# Nanobody design review: a bacterial peptidase C39-like domain-containing protein

Target, a bacterial peptidase C39-like domain-containing protein: MTTQRVPGFKPSISGLHFGNLFPHAPVLRIPLPPFGCLPVGDAAGGLCGGMIFAARDYYEAGLSPPVNTAPPPQGSPLFNYLVRRLFASFNLPDGPIKYFAWMNLPDRDRPGARGVVWRTVRREWPRVRADLEGGKLSPLGLVRVHSANPRQLGKNHQVLAYGYDLEETSGRLTILVYDPNHPDRDDVAITLNLGHRGLQSLPIYSTGAPLRAFFRTRYSRYGPYLTG

Starting nanobody, numbered sequentially along the chain: QVQLQESGGGLVQAGGSLRLSCAVSGSNFNILLMGWYRQAPGKQREFVASITKDGDTFYRDSVKGRFTISRDNAKNTVYLQMNSLKPEDTAVYYCNALGFSLEGDDDFSFYWGQGTQVTVSS

Every structure and effect described here was computed, and none was measured.

## Charged residues in CDR3 and CDR2

E103D, in CDR3, left predicted affinity about the same. The binder's Glu103 had no consistent partner, and the shorter aspartate only grazed the target's Arg114. The edit kept the charge and gave up no steady contact. The starting design remained the parent sequence.

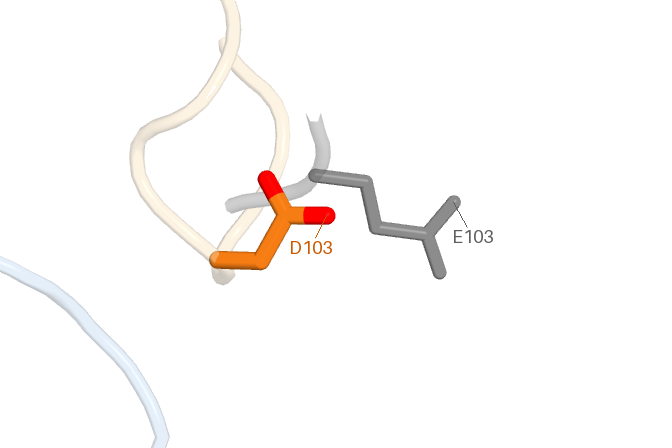
E103D, with no target residue near enough to draw; close-ups show the old side chain in gray, the new one in orange and target residues in blue. Only one of the repeated predictions is pictured each time, with dashes for its possible hydrogen bonds; some don't hold up in repeat predictions, and the text doesn't count them.

K53S, in CDR2, was predicted to bind far worse. Lys53 had rested against the target's Ala148, and with serine the complex could not be modelled reliably. Lysine's long hydrocarbon stem may have supplied packing that serine could not reach, although so modest a contact hardly explained the size of the loss.

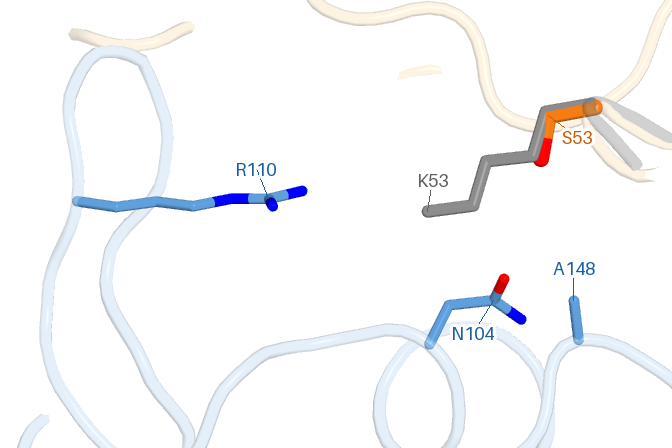
K53S laid onto the earlier pose, with target Asn104, Arg110 and Ala148.

With D106I in CDR3, predicted affinity fell sharply. Asp106 had made only light contact with the target's Arg119 and Arg123, and the isoleucine variant yielded no dependable binding arrangement. Charges attract without tight packing, so the aspartate may have helped hold the loop near these arginines.

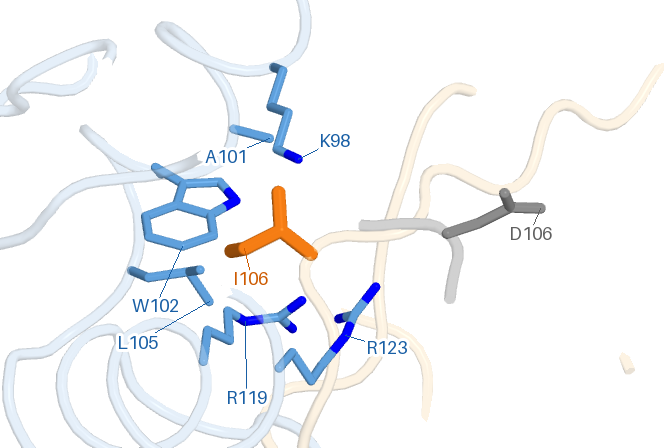
D106I laid onto the earlier pose, with target residues including Lys98, Trp102, Arg119 and Arg123.

## CDR1 and CDR2 near the target's Ala101 and Pro150

L32I, in CDR1, brought a predicted gain. Leucine had packed against the target's helical Ala101 and Asn104, and isoleucine kept both while also reaching the target's Phe100. Branching closer to the backbone seemed to suit this helix surface. In CDR3, the binder's Asp105 also gained contact with the target's Trp118 and Arg123, and its backbone formed a hydrogen bond to Arg119. This variant became the parent sequence.

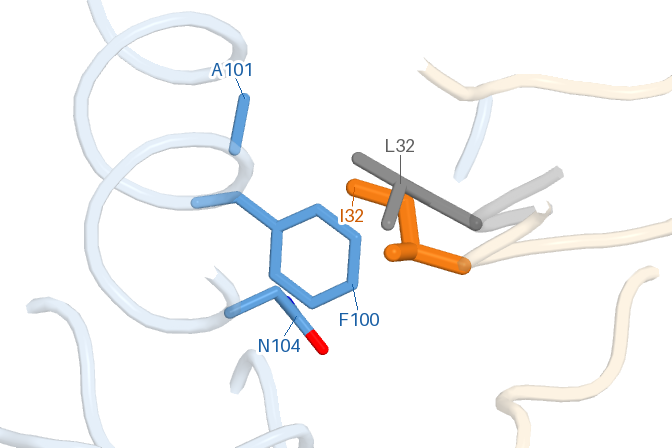
L32I with target Phe100, Ala101 and Asn104.

D56N, in CDR2, made no real difference to predicted binding. Asp56 had brushed the target's Asn149 and Arg151, and asparagine did likewise while also grazing Ala148. The negative charge therefore appeared dispensable despite the nearby arginine. The binder's Asp105 lost contact with the target's Arg123, and the edit was not kept.

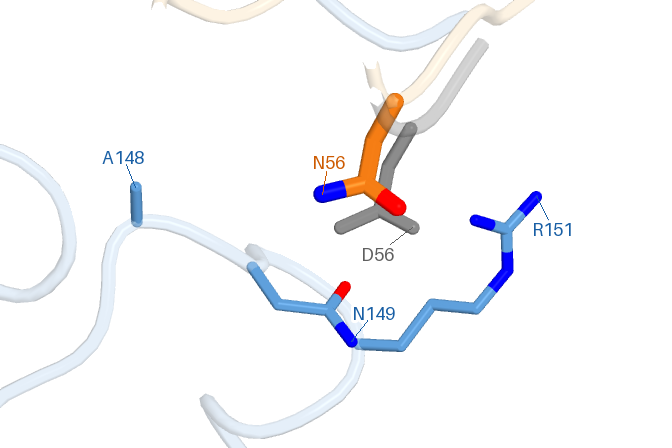
D56N with target Ala148, Asn149 and Arg151.

T52Q, also in CDR2, gave a much poorer predicted binder. Thr52 had packed on the target's Pro150, whereas glutamine hydrogen-bonded to His146 in a shifted pose. The binder's Leu33 left the target's Pro34 and Phe35 for Asn104, and Ile32 traded the target's Phe100 for Leu105. The longer side chain probably did not fit the original site, and its new bond did not compensate.

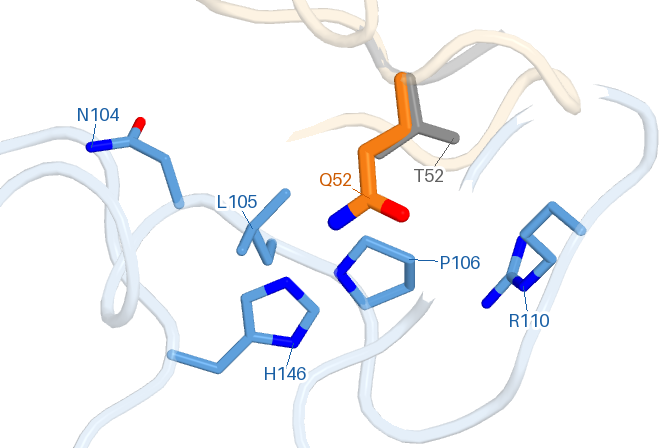
T52Q, with the old binder laid onto the new pose and target residues including Asn104, Leu105 and His146.

## Hydrophobic contacts around the target's Ile97 and Phe35

The CDR3 edit F108Y was inferior by the score. Phe108 had lain along the target's helix against Asp94, Ile97, Lys98 and Ala101. Tyrosine kept the last three and hydrogen-bonded to the backbone of Asp94. Elsewhere, the binder's Tyr37 lost the target's Pro33, and Asp105 lost its contact with Trp118 and its bond to Arg119. Accommodating the hydroxyl may have cost more than the added bond returned.

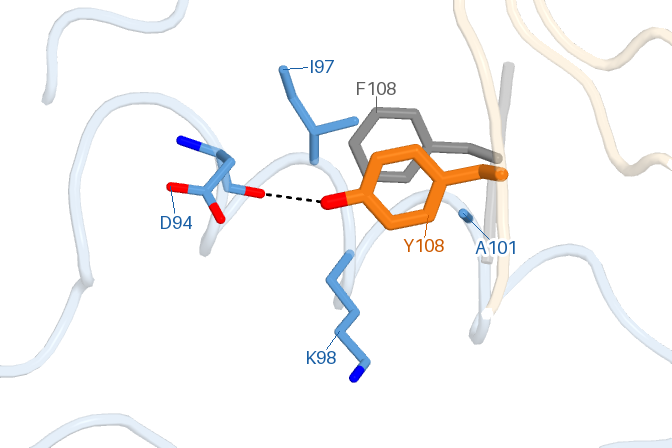
F108Y with target Asp94, Ile97, Lys98 and Ala101.

L98F, at the base of CDR3, caused a large predicted loss. The binder's Leu98 had nestled against the target's Ile97 and Phe100, but no credible pose emerged with phenylalanine. Both side chains are hydrophobic, which suggested that the broad, rigid ring was the wrong shape for the space.

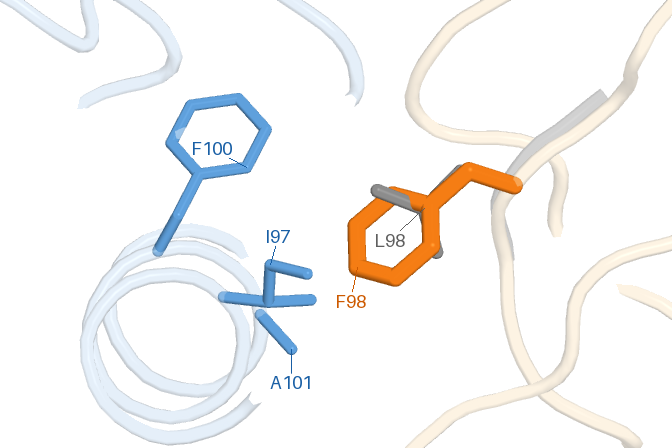
L98F with target Ile97, Phe100 and Ala101.

Predicted affinity fell with F58Y in CDR2. Phe58 had bridged the target's Phe35, Pro150 and Arg151, while tyrosine held only the first two. The binder's Asp105 also lost its contacts with the target's Trp118, Arg119 and Arg123. The ring's site may have had little room for anything beyond phenylalanine.

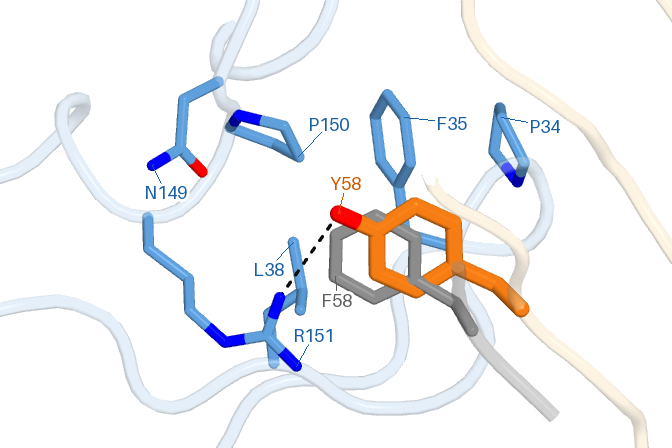
F58Y with target residues including Phe35, Pro150 and Arg151.

L33M, in CDR1, was level with the parent sequence by the score. Methionine preserved leucine's packing on the target's Pro34 and Phe35 and extended to its Phe100. That addition may have been offset elsewhere, as the binder's Phe47 lost the target's Phe35, Phe108 lost Ala101, and Asp105 lost Arg123. Leucine stayed.

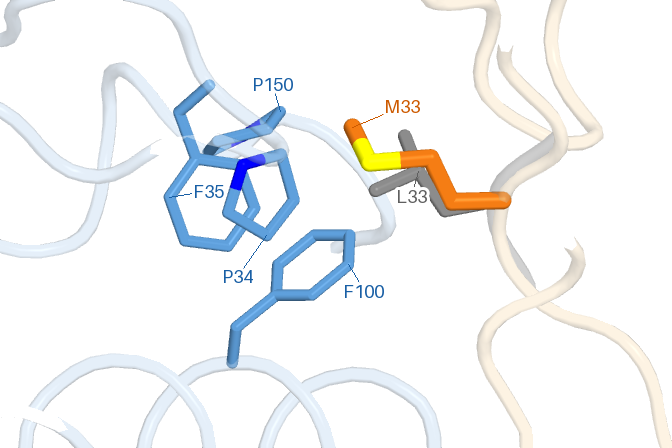
L33M with target Pro34, Phe35, Phe100 and Pro150.

F108G, in CDR3, was predicted to bind about as well as the parent sequence. Glycine gave up all of the ring's packing on the target's Asp94, Ile97, Lys98 and Ala101, and the binder's Asp105 lost its links to Arg119 and Arg123. The contacts did not explain this tolerance. Read alongside F108Y, it suggested that the ring contributed little on balance and that enlarging it was riskier than removing it. The edit was not adopted.

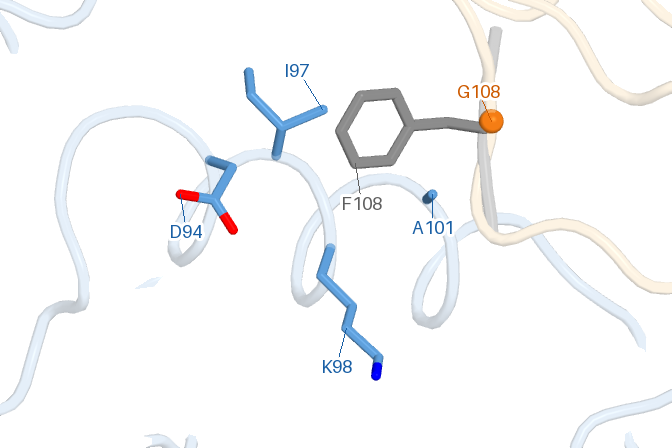
F108G with target Asp94, Ile97, Lys98 and Ala101.

## CDR2 beside the target's Ala148 to Pro150

D54F led to a steep fall in predicted affinity. The binder's Asp54 had sat against the target's Ala148. Phenylalanine instead packed on Pro106, Arg110 and Ala113, with the nanobody docked differently. A bulky nonpolar ring was probably a poor replacement for a small polar group in this turn, so its new contacts came at the expense of the original pose.

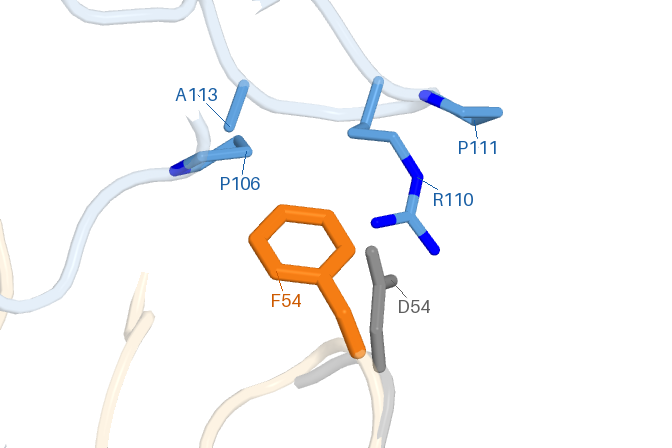
D54F, with the old binder laid onto the new pose and target Pro106, Arg110, Pro111 and Ala113.

T52Y was far inferior to the parent sequence by the score. In place of threonine's contact with the target's Pro150, tyrosine packed on Pro106 and hydrogen-bonded to His146 and the backbone of Asn104. The pose shifted, pulling the binder's Leu33 off the target's Pro34 and the framework's Phe47 off Pro33 and Pro34. As with glutamine, a larger residue found new partners while the binder's grip around Pro34 loosened, implying that this position needed a compact side chain.

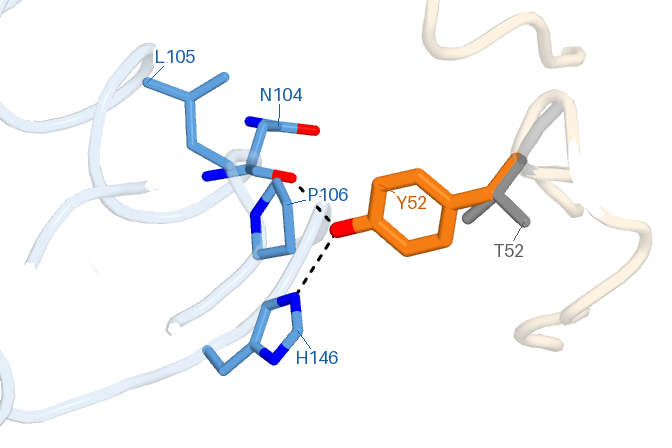
T52Y, with the old binder laid onto the new pose and target Asn104, Leu105, Pro106 and His146.

With D56F, predicted affinity held roughly steady. Aspartate's glancing contacts with the target's Asn149 and Arg151 gave way to ring packing on Asn149. Since acidic, amide and aromatic side chains fared alike, this position probably lay at a permissive edge of the interface. The parent sequence kept Asp56.

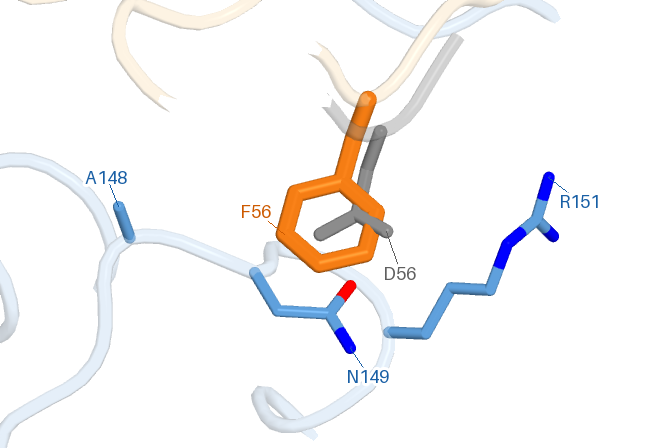
D56F with target Ala148, Asn149 and Arg151.

## Side chains facing the target's Leu105 and Phe35

F100I, in CDR3, produced a better predicted binder. The binder's Phe100 had packed on the target's Leu105, and isoleucine did the same, so the main differences lay nearby. The backbone of the binder's Ser101 gained a hydrogen bond to the target's Arg119. Its Leu102 moved from Gly112 to Ala113 and formed a backbone-to-backbone bond with Arg114.

The smaller side chain may have let the loop settle closer to the target, outweighing the lost contacts of the binder's Tyr37 with Pro33 and Asp105 with Trp118. The edit joined L32I in the parent sequence.

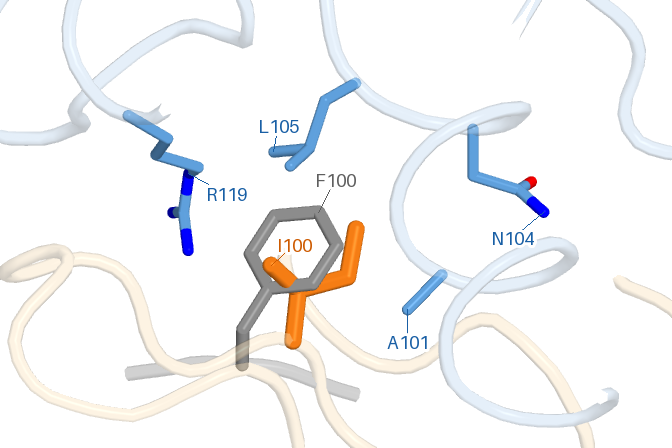
F100I with target Ala101, Asn104, Leu105 and Arg119.

F58W, in CDR2, was predicted to bind worse. Tryptophan retained phenylalanine's contacts with the target's Phe35, Pro150 and Arg151 and added Leu38. The binder's Tyr37 and Lys53 also gained hydrogen bonds to the target's backbone at Pro33 and Asn104, respectively. However, Thr52 lost the target's Pro150, and the backbone of Thr57 lost its bond to Arg151. Like tyrosine, the larger ring seemed to disturb the fit of CDR2 against this part of the target.

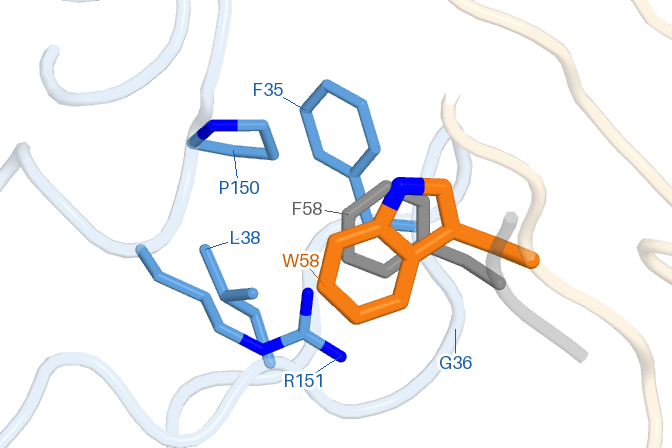
F58W with target Phe35, Gly36, Leu38, Pro150 and Arg151.

## What this target wants from a binder

The best design carried L32I and F100I. It had a confidently modelled interface and was predicted to bind far better than the starting nanobody.

Final sequence: QVQLQESGGGLVQAGGSLRLSCAVSGSNFNIILMGWYRQAPGKQREFVASITKDGDTFYRDSVKGRFTISRDNAKNTVYLQMNSLKPEDTAVYYCNALGISLEGDDDFSFYWGQGTQVTVSS

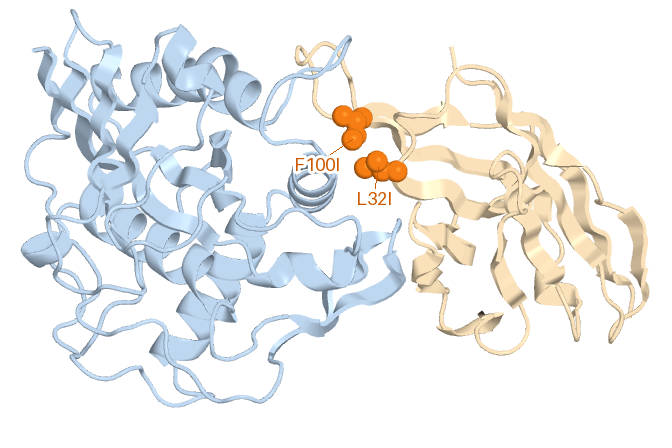
The final complex, with the target in pale blue, the binder in pale orange and the side chains changed from the start as orange spheres.

The predictions favored branched aliphatic side chains on and beside the target's Ile97 to Asn104 helix: binder Ile32 against Phe100, Ala101 and Asn104, Leu98 against Ile97 and Phe100, and Ile100 against Leu105. They also favored keeping the target's Pro33 to Gly36 stretch covered, with leucine or methionine at binder position 33. The binder's Phe47, Ser50 and Phe110 shared that surface but were never varied.

In CDR2, the preferred residues were a compact Thr52 on the target's Pro150, Lys53 and Asp54 by Ala148, and Phe58 spanning Phe35, Pro150 and Arg151. In CDR3, the best model kept Asp106 and several backbone hydrogen bonds near the target's Arg114, Arg119 and Arg123. The binder's Asp107 formed salt bridges with Lys98 and Arg123, although it also lay near the like-charged Glu124 and was untested.

Binder position 56 tolerated varied chemistry, 103 accepted either acid, and 108 accepted glycine but not tyrosine. The predictions argued against extra bulk at 52, 54, 58 and 98, against serine at 53, and against a hydrophobic residue at 106. Added contacts did not help when the binder had to leave its pose to make them.